# Reading a nanobody interface with ribosomal protein eS17, one side chain at a time

A lone arginine stands out in the site this nanobody faces. It projects from a helix, the only positive charge in a patch of acidic, polar and greasy side chains. The target is eS17, a protein of the small ribosomal subunit, here from Euryarchaeota.

Target sequence: MTVKTTMIKTLAEDLLERYNKEFTLDFENNKKKVEEFTDITSKKIRNMIAGRITRILRVRSKKAPLIRSEFNEV

Starting nanobody: QVQLVESGGGLVQPGGSLRLSCAASGFTSSGPTMGWFRQDPGKEREFVAALSWGDGRTAYADSVKGRFTISRDNAKNTLYLQMNNPKPEDTAVYYCARSYLREFTVDERSFAYWGQGTQVTVSS

Residues are numbered sequentially along each chain, with no antibody numbering scheme. Every structure and binding outcome here comes from a computer prediction, and none is measured.

The arginine is the target's R18, which shares a helix with L11, D14, L15 and E17. The site also takes in Y19 and a stretch from E35 to T41 that runs out of a helix into a loop. The nanobody meets this surface with its CDR3 loop, where all the changes fall. Each variant is compared with the reference, the best design up to that point.

## 1. What does L101D do to the starting design?

Result: L101D is predicted to bind far worse. The binder's L101 rests against the target's R18, and with aspartate there the model cannot place the nanobody confidently. An acid beside an arginine looks attractive, but this position may need leucine's nonpolar surface, and the target's D14 could repel another negative charge.

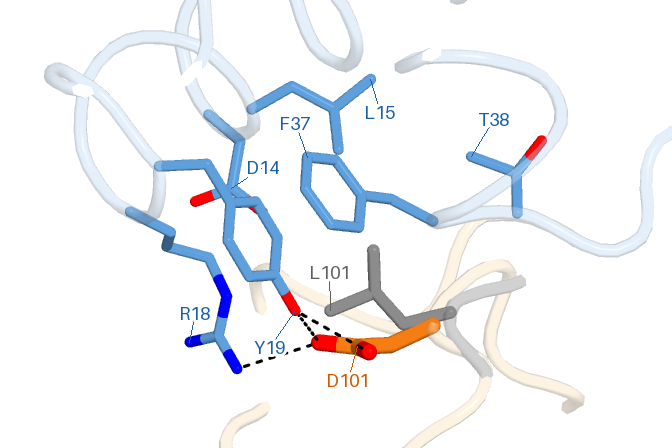
L101D near the target's D14, L15, R18 and Y19, with the old side chain in gray, the new one in orange and target residues in blue. In every panel, a dashed line is a polar contact in that particular model; a bond that most other predictions lack is treated as absent in the text.

## 2. How does R102K compare?

Result: R102K ranks better and becomes the reference. The binder's R102 hydrogen-bonds to the target backbone at E35, E36 and T38. Lysine keeps only the E35 bond among these, but still pairs backbone to backbone with F37 and lies against F37, T38 and D39. A positive tip suits the exposed carbonyl oxygens at a helix end, though the contacts do not explain why lysine comes out ahead.

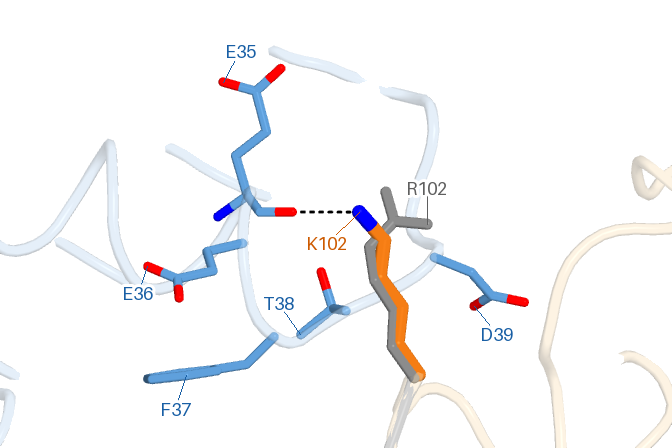
R102K beside the target's E35, E36, F37, T38 and D39.

## 3. What happens with D107T?

Result: The calculation rates D107T about level with the reference, so it is not kept. The binder's D107 forms a salt bridge with the target's R18 while sitting close to the like-charged D14. Threonine only grazes R18, but its neighbors adjust: T105 hydrogen-bonds to R18, R109 leans on D14, and S110 hydrogen-bonds to D14. These gains may offset the lost bridge.

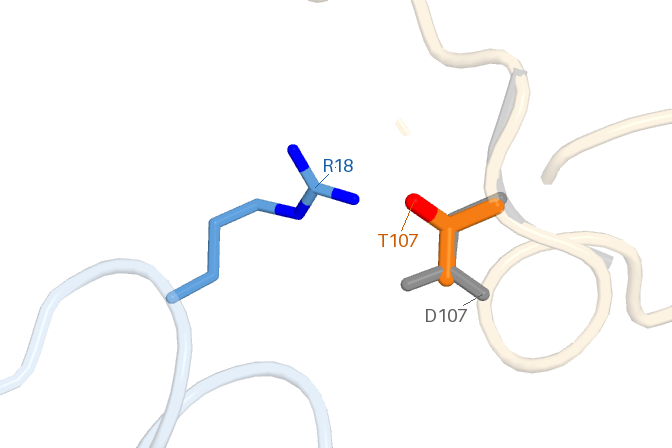
D107T and the target's R18.

## 4. How does Y100R fare?

Result: Y100R is far less likely to bind, by the model. The binder's Y100 nestles against the target's L11, D14, L15, T38 and I40. It also hydrogen-bonds to D14 and the L11 backbone, and pairs its own backbone with that of D39. Arginine yields no reliable pose, plausibly because a flexible, charged chain is a poor substitute for a ring among leucines and isoleucine.

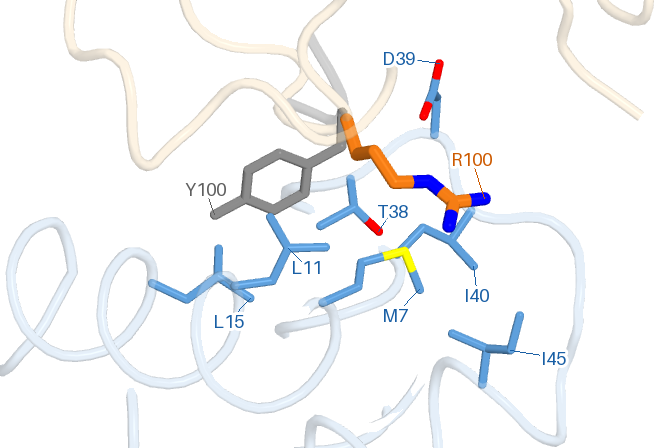
Y100R among the target's M7, L11, L15, T38, D39, I40 and I45.

## 5. And Y100K?

Result: Y100K also ranks far worse. Again the model finds no convincing arrangement of the complex. Lysine could in principle pair with the target's D14, but it offers no flat face to L11, L15 and I40, and shielding its charge from water is probably costly.

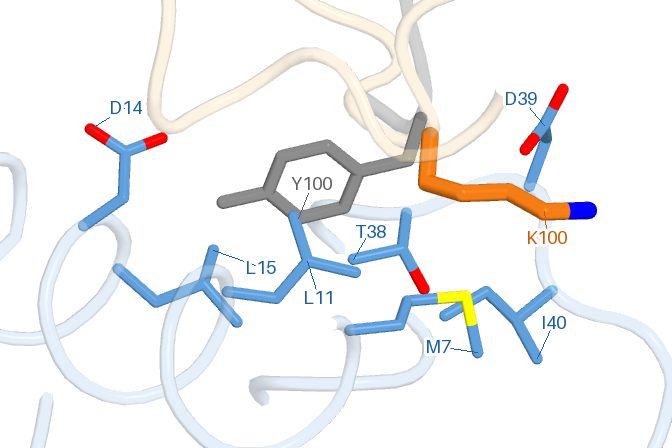
Y100K among the target's M7, L11, D14, L15, T38, D39 and I40.

## 6. What about Y100H?

Result: Y100H underperforms in silico. Histidine keeps contact with the target's L11 and I40 and the backbone bond to D39. It loses D14, L15, T38 and the bond to the L11 backbone.

Elsewhere, the binder's S110 gains hydrogen bonds to D14 and R18, and A112 meets L11, while D107 stops packing against R18. The smaller ring seems to do only part of tyrosine's job.

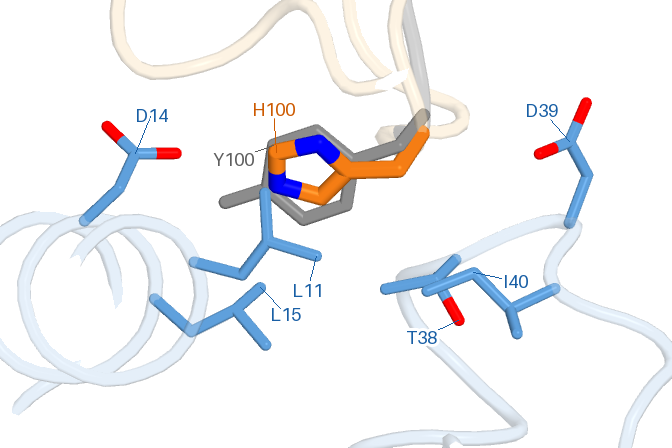
Y100H with the target's L11, D14, L15, T38, D39 and I40.

## 7. What is the effect of S99H?

Result: The calculation strongly disfavors S99H. Serine and histidine both merely brush the target's D39. The binder's S110 gains a hydrogen bond to R18 and A112 reaches L11, while E103 no longer packs against Y19. These shifts do not explain so large a drop. A bulkier residue right beside Y100 may disturb the shape of the loop.

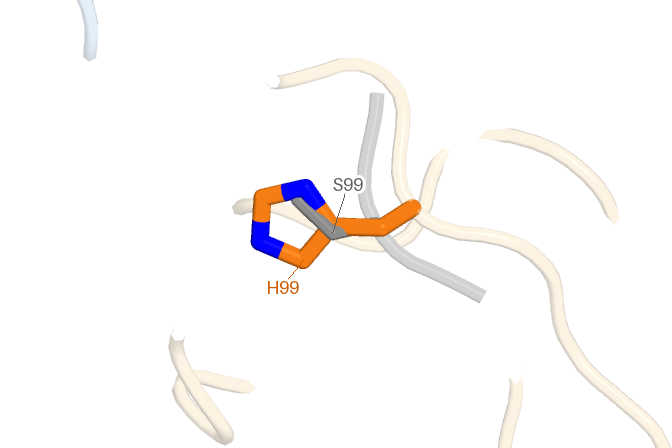
S99H, with no target residue close enough to be drawn.

## 8. Where does T105F land?

Result: T105F is predicted to bind better, and it joins K102 in the new reference. Threonine hardly reaches the target's R18, whereas phenylalanine lies against it. Aromatic rings suit arginine because they can cover its carbon chain or stack with its flat, charged tip.

The binder's R109 also gains a salt bridge with D14, while E103 and D107 give up packing against Y19 and R18, respectively. The ring's contact is a likely source of the gain, perhaps helped by the new bridge.

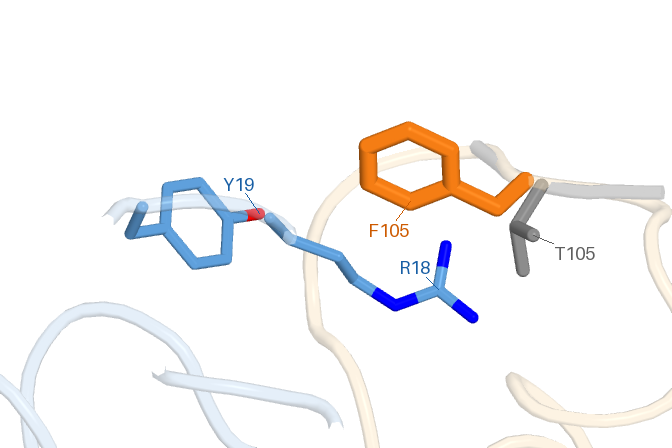
T105F next to the target's R18 and Y19.

## 9. How does R109W turn out?

Result: R109W ranks worse than the reference. The binder's R109 lies against the target's D14 and forms salt bridges with D14 and E17, at the price of sitting near the positive R18. Tryptophan only skims D14 and R18. The lost bridges could be responsible, but so could a large ring that finds little to rest on.

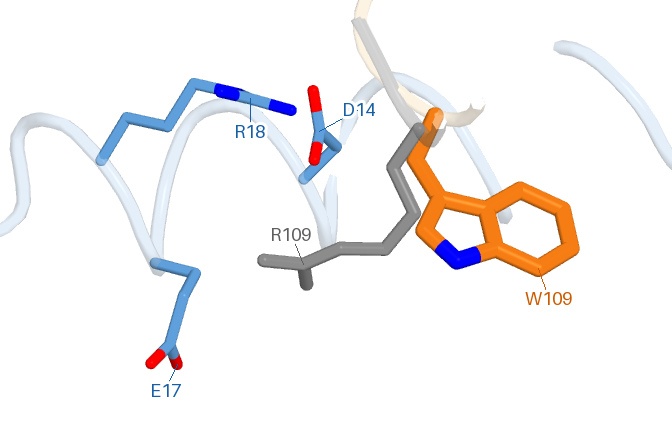
R109W facing the target's D14, E17 and R18.

## 10. What does K102R do in this background?

Result: Restoring arginine makes no clear difference to predicted binding, and K102 stays. Arginine regains hydrogen bonds to the target backbone at E36 and T38, keeps the bonds to E35 and F37, and stops packing against D39. Lysine's earlier advantage does not reappear with F105 present, so either positive side chain seems workable.

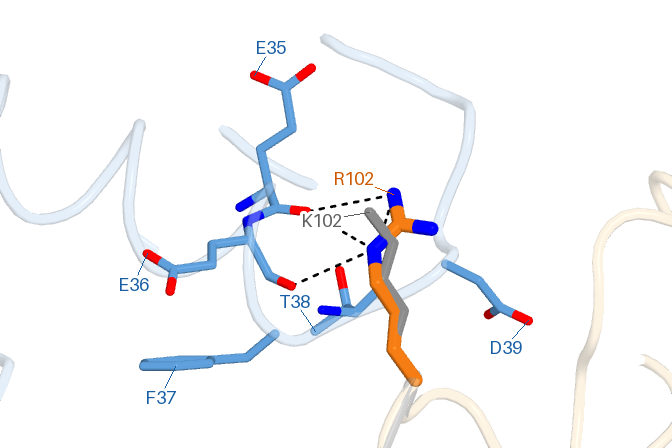
K102R beside the target's E35, E36, F37, T38 and D39.

## 11. How does R109S compare?

Result: R109S performs about as well as the reference in silico and is not adopted. Serine gives up the salt bridges to the target's D14 and E17 and makes only glancing contact with D14 and R18. Those bridges may therefore be worth little overall, perhaps because repulsion from R18 offsets them. Tryptophan's setback now looks more like a matter of bulk.

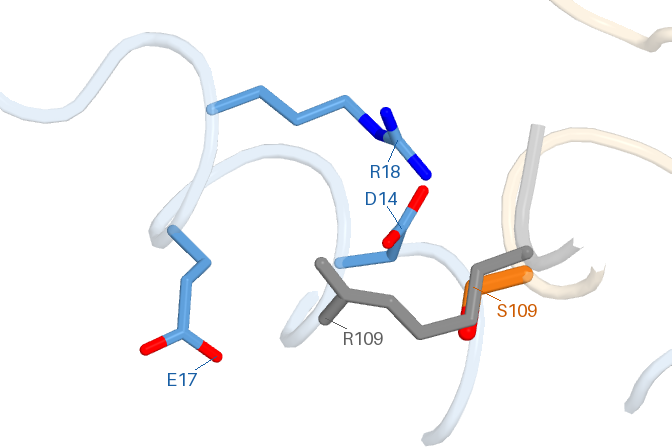
R109S facing the target's D14, E17 and R18.

## 12. What happens with D107Y?

Result: By the model, D107Y is much less likely to bind. Tyrosine lies against the target's R18 in place of aspartate's salt bridge, and the binder's Y113 picks up contact with M7. With L101 and F105 already against R18, more packing may add little compared with an opposite charge.

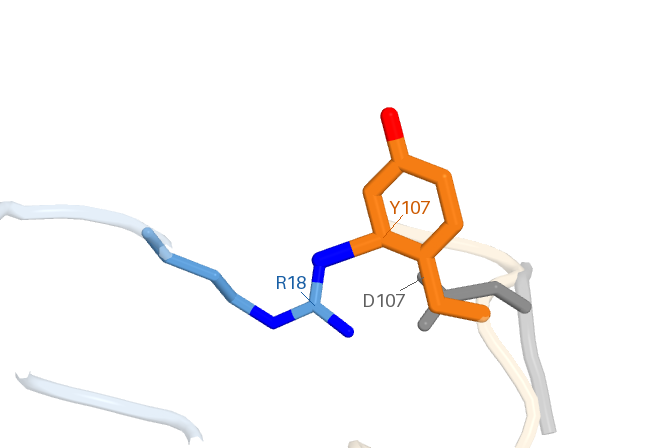
D107Y and the target's R18.

## 13. And D107S?

Result: D107S is predicted to bind far worse too. Serine scarcely reaches the target's R18, and the salt bridge disappears. Since a small replacement fares as poorly as a large one, the charge probably matters here.

Threonine was tolerated earlier, but the binder then had T105, which stepped in with a hydrogen bond to R18. F105 cannot do that, which may explain the difference, although threonine is untested alongside it.

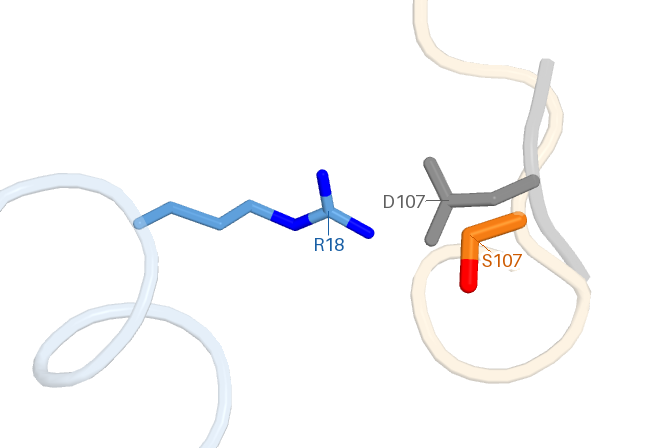
D107S and the target's R18.

## 14. What does F105D do?

Result: F105D is disfavored by the calculation. Aspartate trades the ring's packing for a salt bridge with the target's R18. The binder's D107 also moves away from the like-charged D14, and its Q1 touches the target's M1. This sounds promising, yet R18 already has an acidic partner in D107, and nonpolar cover seems to be worth more at position 105.

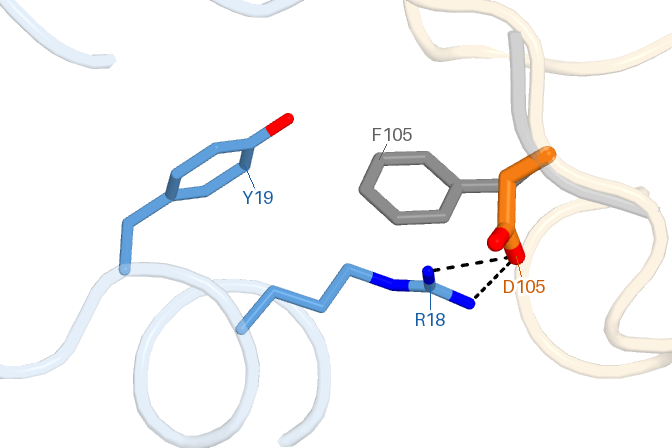
F105D next to the target's R18 and Y19.

## 15. How does Y100N fare?

Result: Y100N ranks far below the reference. Asparagine still touches the target's L11 and I40, keeps the backbone pairing with D39 and adds a hydrogen bond to that residue. It loses L15, T38 and the bond to D14.

The binder's L101 now meets L15 and Y113 meets M7, while R109 loses its bridge to D14. A short polar side chain apparently cannot fill the space that tyrosine occupies.

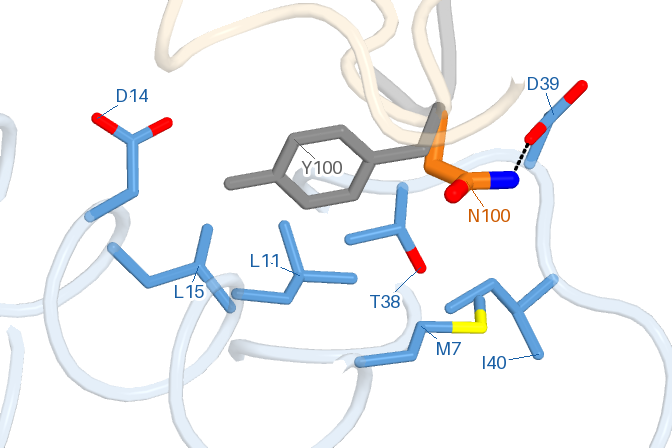
Y100N among the target's M7, L11, D14, L15, T38, D39 and I40.

## 16. What is the effect of S110N?

Result: S110N underperforms by a wide margin in silico. The binder's S110 only brushes the target's R18, whereas asparagine hydrogen-bonds to both D14 and R18. Meanwhile, L101 loses its packing against R18 and R109 its bridge to D14. D107 moves away from D14, and Q1 touches the target's M1. The new bonds may come at the expense of the surrounding loop's fit.

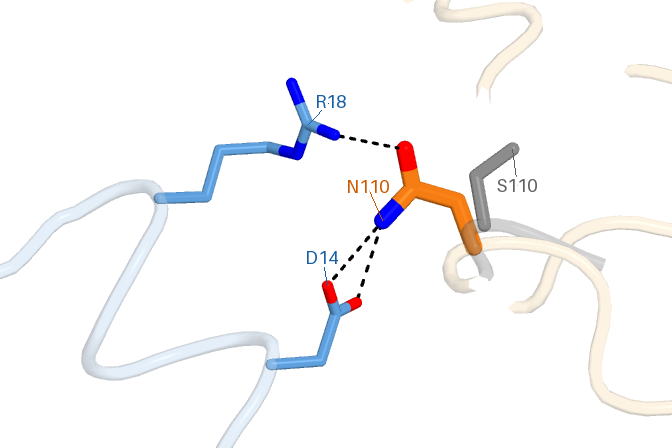
S110N with the target's D14 and R18.

## What this target wants from a binder

The best design carries R102K and T105F. It is predicted to bind far better than the start, and the model is confident in its interface.

Final sequence: QVQLVESGGGLVQPGGSLRLSCAASGFTSSGPTMGWFRQDPGKEREFVAALSWGDGRTAYADSVKGRFTISRDNAKNTLYLQMNNPKPEDTAVYYCARSYLKEFFVDERSFAYWGQGTQVTVSS

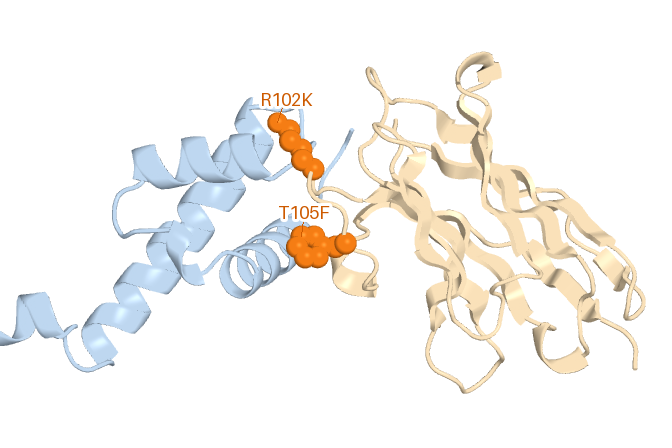
The whole final complex, with the target in pale blue, the binder in pale orange and the side chains that differ from the start as orange spheres.

The predictions favor tyrosine at binder position 100, with its ring against the target's L11, L15, T38 and I40 and a hydrogen bond to D14. Charged or smaller replacements all rank worse.

Around the target's R18, they favor nonpolar cover from the binder's L101 and F105, plus an opposite charge from D107, at least when F105 is present. At position 102, either lysine or arginine suits the target backbone around E35 and F37. The binder's R98 pairs with D39 and its E103 hydrogen-bonds to Y19, though no variant tests either one.

The calculations argue against acids at 101 and 105, and against enlarging the serines at 99 and 110. Position 109 accepts arginine or serine, but tryptophan is disfavored. Throughout, a new hydrogen bond or salt bridge is a poor guide to predicted binding if it displaces packing that is already in place.